User: The target is a heavy-metal resistance protein from Algoriphagus zhangzhouensis, possibly just one domain: MIKMNAKPLPYLLIVGLLGWVFPAFGQVKELGNERVEELLQIVRLDERELIKKLDVDTDEPLVKVLEFSLKSYDQGITQVESKHQSLINTSLREFDKKLDEIEDDMDFEAVLEQINLLKITLSPLEKEFQEVETQLNSRLQLSLSEKQFKQWKHYFERKKKNKSGRTPMPMAGPTAKSMVL

The starting binder is a nanobody: QVQLVESGGGLVQAGDSLRLSCAASGRFFSFFSMGWFRQALGKEREFVAVILWDGDTTYYTDSVKGRFTISRDNAKNTVYLQMNSLKPEDTAVYYCARSIRASGKGLDREKKYNYWGQGTQVTVSS

Structure prediction before any mutation:
């Protein structure tokens, strides 16, 4: 029968592809997806970093919960991207085209306008990413102490803020909109 | 404010290798093209290499093709210039720069770049 399933079940795999995302292929990293994650402040989390931040590396049951929870979060983000991959690809292609059509190489206001339009176009992904984030927060709220959960929330919010700017300058003066983007 | 900071320059002998790094601050690194330029003493700044946002599309000036490799790491907001088989004529201050352009058209011209680093000195002795 069909080689879609290098295993015995190619036709079930086809149905599975509509509802079942591809860890069997390895994660093909779409470079455009990194742009969407940066735009929408979606972070990929380092479990070792979180374990150290919460000072829980000797609590083996909690470490396993964190590992599972962060893996589930990572897979959830990837699933949203895969579901909307055609929209992502089309929207980024149009964005790049529009940037190249800007006549003045220094027209930062036009660049900002295109970034905002792209955010609007990708708003369906933003809602689904928020659902993935909510699932992570709920799981961690059940597993962490109140103090640890506050530490987690602070850590996560800082990671999201830093996603769009790796080392923001302390700025005294300039118009932030024209310079940050 | 976007800030670009080059590092990795130094004094080396002809035939040696160096790797330059350019750390970028600010938003949307993965949206923009990144280039390297250089300026030898008493000369105008000249194009060396550019890499587009996709990390795969690159262009080089003829004098460095086959010797220099530009690359980028979007997760670290960093662009690299691997310089092999260095020659005394490669001696210059090397600058990192950023452009809003998604295609490579015209990116050999410094006027297409809207942010610049302060530069790192590379000196190649004979």
């Amino acid at each position: 029968m069909i080689k879609m399933n290098a295993k015995p079940l190619p036709y079930l795999l086809i149905v599975g592809l509509l509802g079942w995302v591809f860890p069997a292929f390895g994660q093909v990293k779409e470079l455009g997806n990194e742009r969407v994650e940066e735009l929408l402040q979606i972070v990929r989390l380092d479990e070792r970093e979180l374990i150290k931040k919460l000072d829980v590396d000797t609590d083996e049951p909690l470490v396993k919960v964190l590992e599972f929870s962060l893996k589930s979060y990572d897979q959830g983000i990837t699933q949203v991207e895969s579901k909307h991959q055609s929209l992502i690809n089309t929207s980024l292609r149009e964005f790049d085209k529009k940037l190249d059509e800007i006549e003045d190489d220094m027209d930062f206001e036009a660049v900002l306008e295109q970034i905002n339009l792209l955010k609007i176009t990708l708003s369906p992904l933003e809602k689904e990413f928020q659902e993935v984030e909510t699932q992570l927060n709920s799981r961690l709220q059940l597993s962490l102490s109140e103090k640890q959960f506050k530490q987690w929330k602070h850590y996560f919010e800082r990671k999201k803020k830093n996603k769009s700017g790796r080392t923001p300058m302390p700025m005294a003066g300039p118009t932030a909109k024209s310079m940050v983007l | 404010q976007v800030q670009l900071v080059e590092s990795g320059g130094g004094l080396v002998q002809a035939g040696d290798s160096l790797r330059l790094s350019c750390a970028a601050s600010g938003r949307f690194f993965s949206f923009f093209s990144m280039g390297w330029f250089r300026q030898a003493l008493g000369k105008e700044r000249e194009f060396v290499a550019v890499i587009l946002w996709d990390g795969d599309t690159t262009y080089y000036t003829d004098s460095v093709k086959g010797r220099f490799t530009i690359s980028r790491d979007n997760a670290k907001n960093t662009v690299y210039l691997q310089m092999n088989s260095l020659k005394p004529e490669d001696t210059a201050v090397y600058y990192c720069a950023r452009s809003i352009r998604a295609s490579g058209k015209g990116l050999d011209r410094e006027k297409k770049y809207n942010y610049w680093g302060q530069g790192t000195q590379v000196t190649v002795s004979s």

Where does it sit?

Advisor: Its CDR1 meets the target's helices at R35, E38 and a hydrophobic patch including L39, F95, V111 and I115. CDR3 reaches the acidic stretch from target D96 to D105, plus M106 and F108. Numbering is sequential along each chain. Every structure and outcome here is a computed prediction, not an assay result.

User: With that design as the reference, what does F32W do?

Advisor: Predicted binding is improved, and this becomes the reference. In CDR1, F32 rests against target V111, while tryptophan also reaches I115. The larger ring probably covers more of the hydrophobic patch.

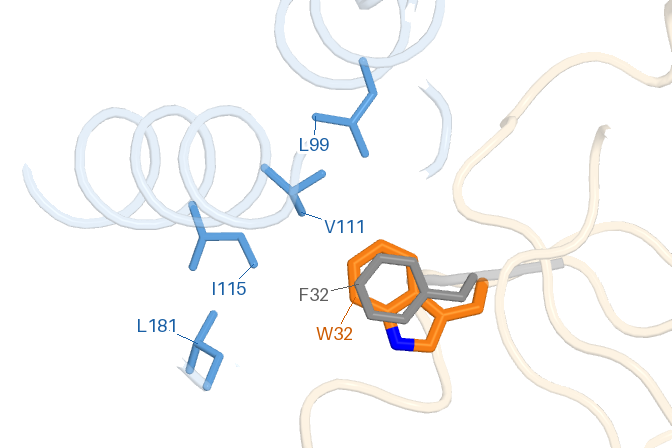
F32W near target V111 and I115, with the old side chain gray, the new one orange and target residues blue. Throughout, dashed lines are the polar contacts of just the one model drawn; the text follows the consensus of the predictions, so the two can differ.

User: What about S30G with N114T?

Advisor: The pair reduces predicted binding. Glycine in CDR1 keeps the backbone hydrogen bond to target E38 but lacks serine's side-chain bond. In CDR3, threonine gives up asparagine's bond to the target's D105 backbone and its contact with F108. Either loss could matter.

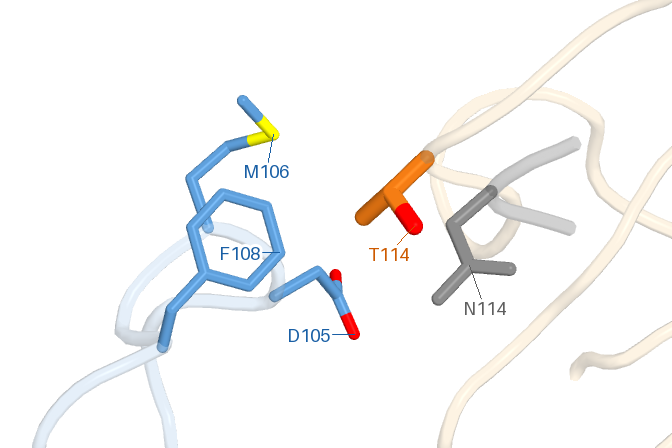
N114T beside target D105, M106 and F108.

User: And F29I with R101S?

Advisor: Predicted binding is greatly reduced, and the binder cannot be placed reliably. In the reference, F29's backbone bonds to target E38, while CDR3's R101 bonds to the backbone of target L99, D100 and I102 and forms a salt bridge with D105. Serine is probably too short for that, though this round cannot separate the mutations.

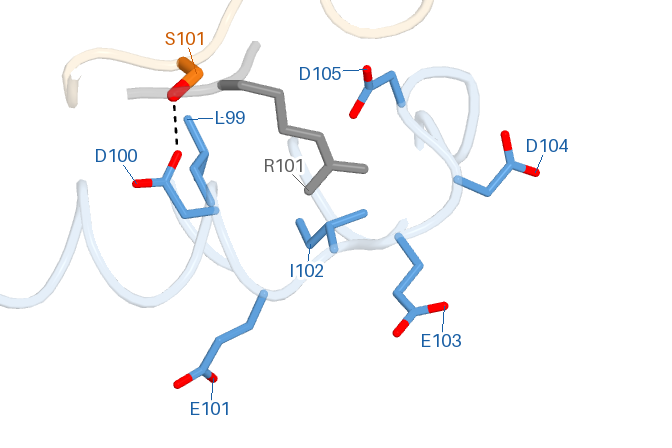
R101S beside the target stretch from L99 to D105.

User: How do G26D and F31L fare?

Advisor: They sharply reduce predicted binding, leaving the binder's placement uncertain. Both lie in CDR1, where G26 only grazes target S164 to R166 and F31 nestles against R35, F95 and L118. Leucine may underfill that space, or aspartate may disturb a turn that needs glycine's flexibility.

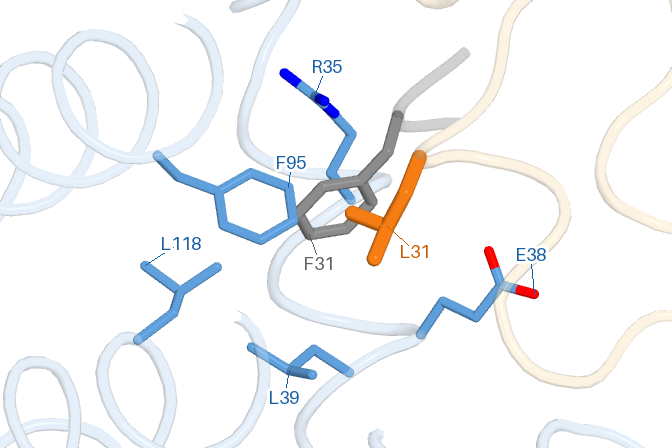
F31L among target R35, L39, F95 and L118.

User: What happens with S30T and D54L?

Advisor: Predicted binding is reduced by a wide margin. Threonine keeps the bonds to target E38 and adds contact with R35, while leucine in CDR2 lies against target L31, which aspartate hardly reached. The binder also repositions. These added contacts do not explain the loss.

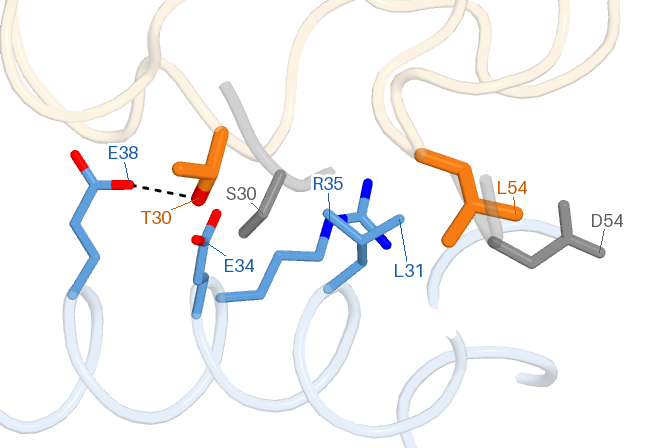
S30T and D54L near target L31, R35 and E38.

User: What about A102P with N114Q?

Advisor: Together they improve predicted binding and are carried forward. Proline loses alanine's backbone bond to target D100, but fits against D96, L99 and D100 and may stiffen CDR3. Glutamine retains asparagine's bond to the target's D105 backbone and its contacts with M106 and F108. Neither mutation can be credited alone.

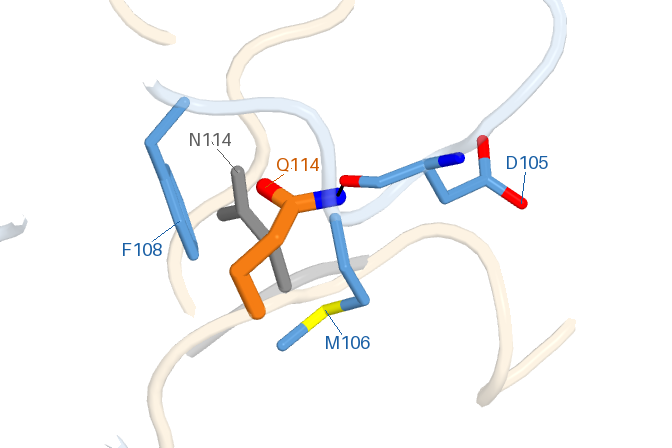
N114Q beside target D105, M106 and F108.

User: And R101V?

Advisor: Predicted binding is heavily reduced. Arginine's bonds to the backbone of target L99 and I102 vanish, along with its D105 salt bridge. Valine merely brushes target D100, and the binder moves, bringing its R27 near the like-charged target K119. A short, nonpolar side chain seems unable to hold this loop.

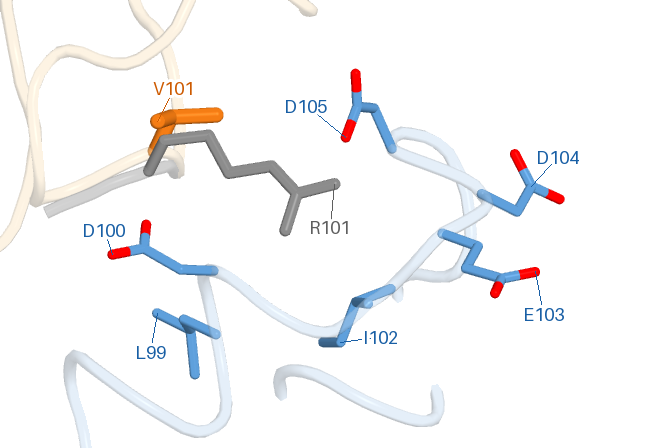
R101V near target L99, D100, I102 and D105.

User: What do F28L and I100L do?

Advisor: Predicted binding is improved, making this the new reference. L28 keeps phenylalanine's backbone bond to target E38 and its contacts with L39 and I115, and now also leans on E38. In CDR3, L100 touches target F108 as well as V111. The binder resettles, with its W32 reaching target L99 but leaving L181. The pair may fit the hydrophobic surface more closely.

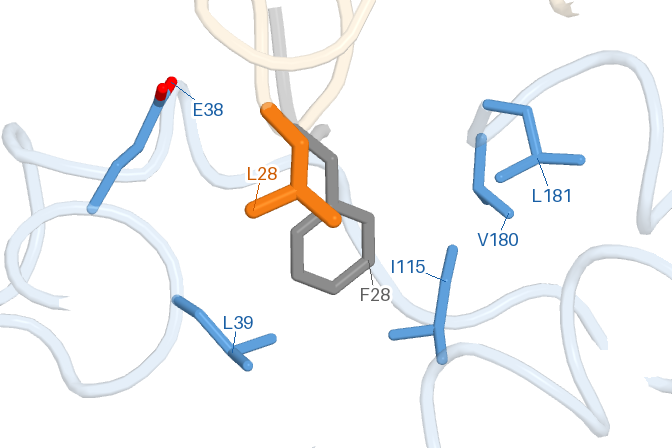
F28L beside target E38, L39 and I115.

User: How does F29I do by itself?

Advisor: It reduces predicted binding. The backbone bond to target E38 survives, but the binder's R98 and Y115 lose bonds to the backbone of target L181 and S178. The effect looks indirect, perhaps because phenylalanine supports CDR1's shape.

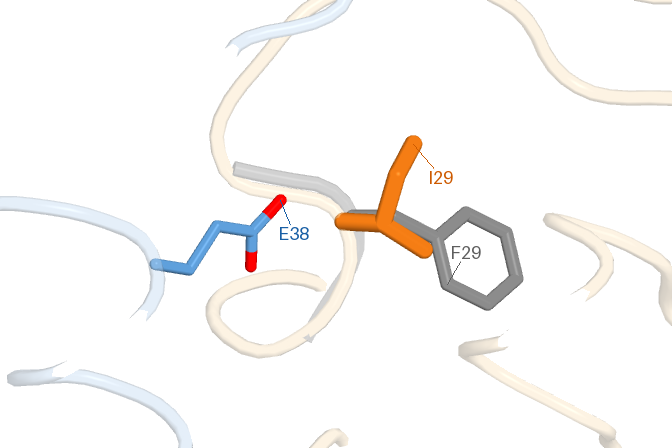
F29I near target E38.

User: And L107V?

Advisor: Predicted binding is essentially unchanged, so the reference stays. Neither residue at this CDR3 position makes a lasting target contact, which may be why the smaller side chain is tolerated.

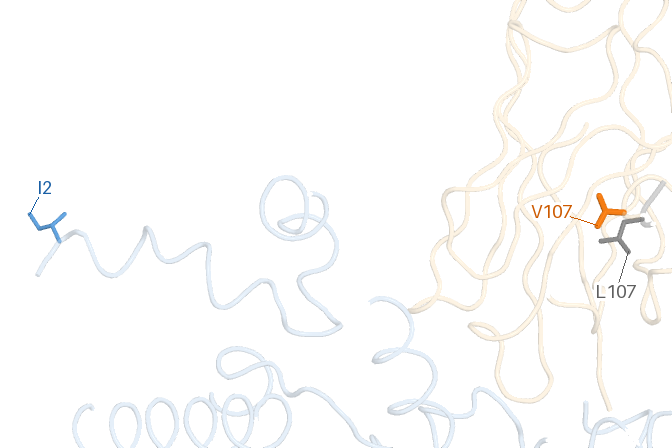
L107V shown with target I2.

User: What about R101Y?

Advisor: It leaves predicted binding about the same and is not kept. The salt bridges from binder R101 and K112 to target D105 disappear. However, as the binder shifts, tyrosine bonds to the backbone of target I102, E103 and D104 and rests against I102 and M106. Those contacts may compensate, so a positive charge appears dispensable here.

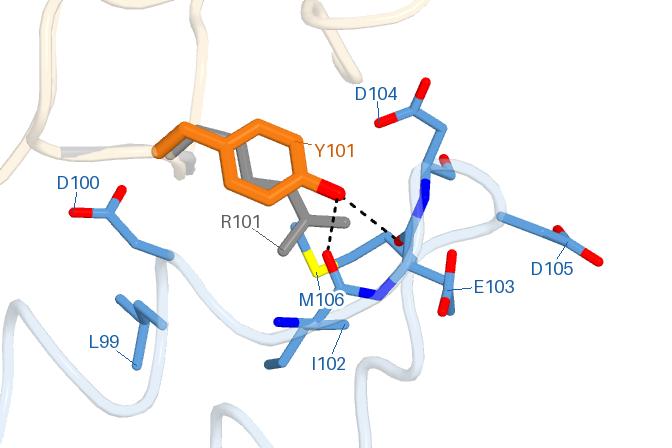
R101Y along the target loop from I102 to M106.

User: How about S30T with Q114R?

Advisor: A large reduction in predicted binding follows. Threonine again keeps the bonds to target E38 and presses against R35, with the binder repositioning. Arginine retains contact with target M106 but loses glutamine's D105 backbone bond and F108 contact. Threonine's extra methyl may crowd the helix, but S30T is not isolated in either round.

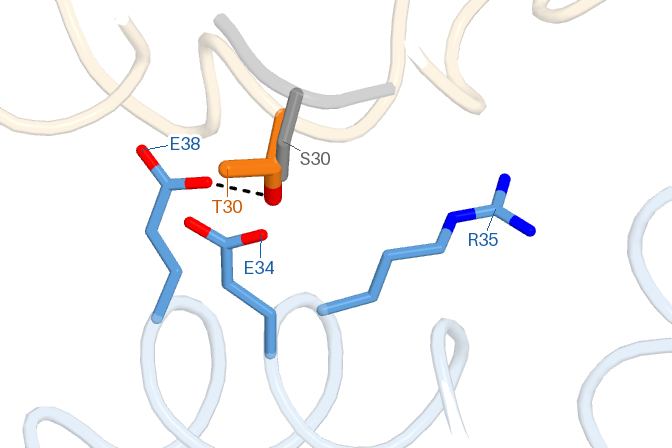
S30T beside target E34, R35 and E38.

User: And L107M with Y115K?

Advisor: Predicted binding is roughly unchanged, and neither is adopted. M107, like leucine, has no stable target contact. At the end of CDR3, Y115 lies against target F108 and L181 and bonds to the S178 backbone, whereas lysine only skims M179 and L181. Those tyrosine contacts apparently contribute little.

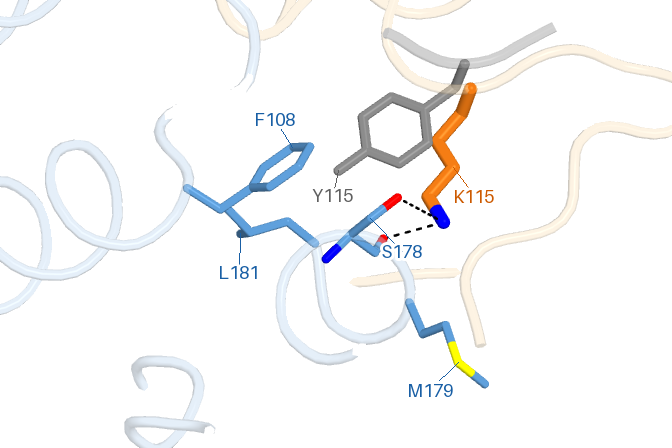
Y115K near target F108, S178, M179 and L181.

User: What do R27K and L28S do?

Advisor: Predicted binding is severely reduced, with no dependable arrangement for the complex. In the reference, CDR1's R27 touches target V180, and L28 sits against E38, L39 and I115. Lysine preserves the charge, so putting a small polar serine on a hydrophobic patch is the likelier cause, though unproven.

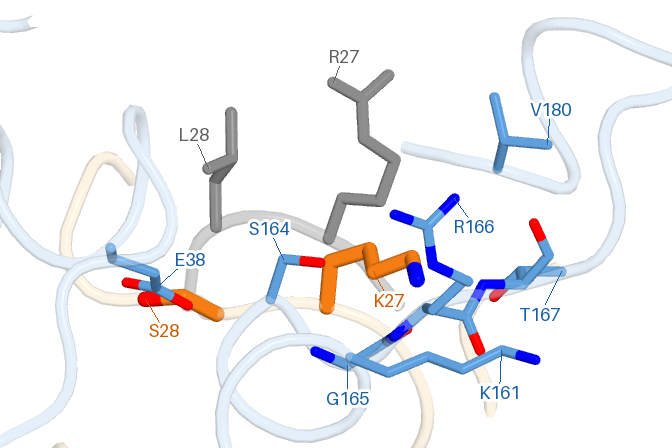
L28S and R27K, laid onto the reference's pose, near target E38, R166 and V180.

User: What about R101Q?

Advisor: Predicted binding is reduced. Glutamine keeps the bond to the target's I102 backbone and touches M106, but loses the L99 bond and D105 salt bridge. Binder K112 and Q114 also let go of target D105. It seems to replace less of arginine's grip than tyrosine does.

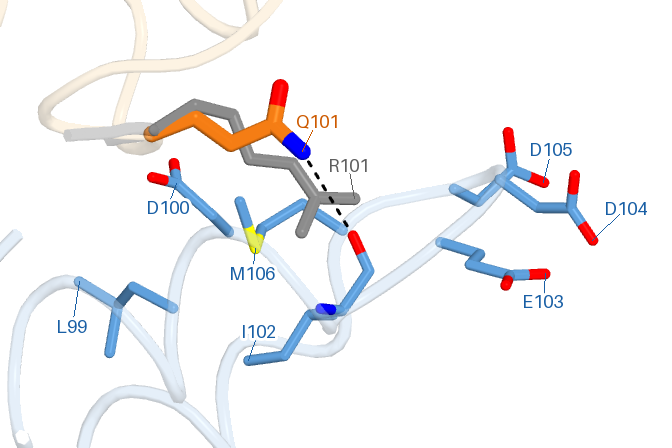
R101Q near target L99, I102, D105 and M106.

User: And F31W with G104I?

Advisor: This combination reduces predicted binding. Like phenylalanine, tryptophan contacts target R35, L39, F95 and L118, but binder L28 loses target I115 and binder W32 loses target L99. The bigger ring may displace its neighbors. Position 104 has no persistent target contact either way, though replacing glycine could strain CDR3.

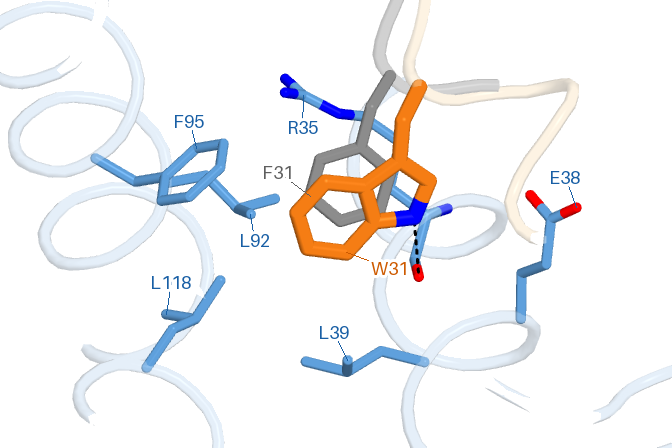
F31W among target R35, L39, F95 and L118.

User: How do F31Y and L107S fare?

Advisor: Predicted binding is reduced. Tyrosine bonds to the target's R35 backbone and touches F95, but lacks phenylalanine's contacts with L39 and L118. S107 makes no lasting target contact, yet binder L100 loses target V111.

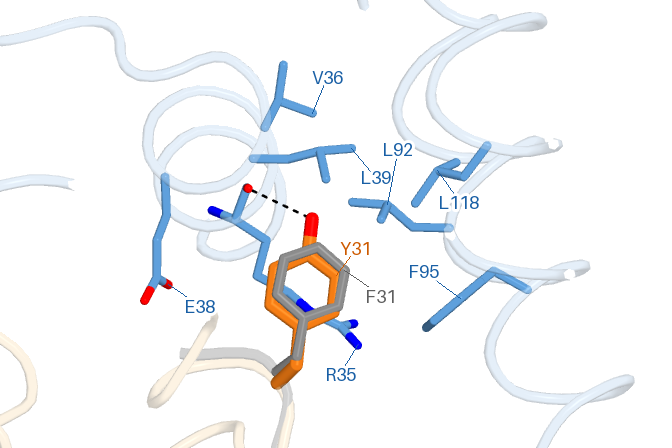
F31Y near target R35, L39, F95 and L118.

User: And F31Y alone?

Advisor: Predicted binding is about unchanged, so the reference stands. Tyrosine bonds to the target's R35 backbone and contacts R35, F95 and L118, though not L39. This points to L107S, alone or combined with tyrosine, in the previous loss. Since valine and methionine are tolerated, a hydrophobic residue at 107 may support CDR3 itself.

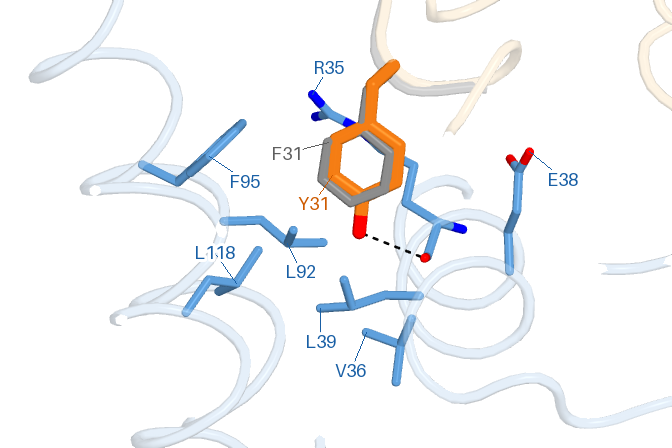
F31Y beside target R35, F95 and L118.

User: Which design is best overall?

Advisor: The one carrying F28L, F32W, I100L, A102P and N114Q. Its predicted binding is greatly improved over the start, and its interface is modelled with confidence: QVQLVESGGGLVQAGDSLRLSCAASGRLFSFWSMGWFRQALGKEREFVAVILWDGDTTYYTDSVKGRFTISRDNAKNTVYLQMNSLKPEDTAVYYCARSLRPSGKGLDREKKYQYWGQGTQVTVSS

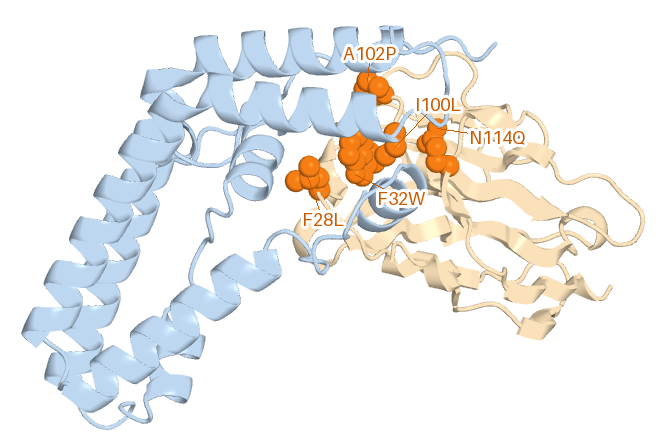
The whole final complex, with the target pale blue, the binder pale orange and the changed side chains as orange spheres.

User: What does this target want from a binder?

Advisor: The predictions favor hydrophobic coverage of the target's helices, with leucine at binder positions 28 and 100, phenylalanine or tyrosine at 31, and tryptophan at 32. They also favor keeping F29 and S30, which hydrogen-bond to target E38.

At the acidic loop, they favor arginine or tyrosine at binder position 101, both able to make several bonds to the target's backbone, with P102 and Q114 as a pair. Position 115 looks more forgiving, as does 107 while it stays hydrophobic.

They disfavor valine or glutamine at 101 and isoleucine at 29. Serine at 28, 101 or 107, glycine or threonine at 30, and leucine or tryptophan at 31 also warrant caution, though that evidence comes only from paired mutations.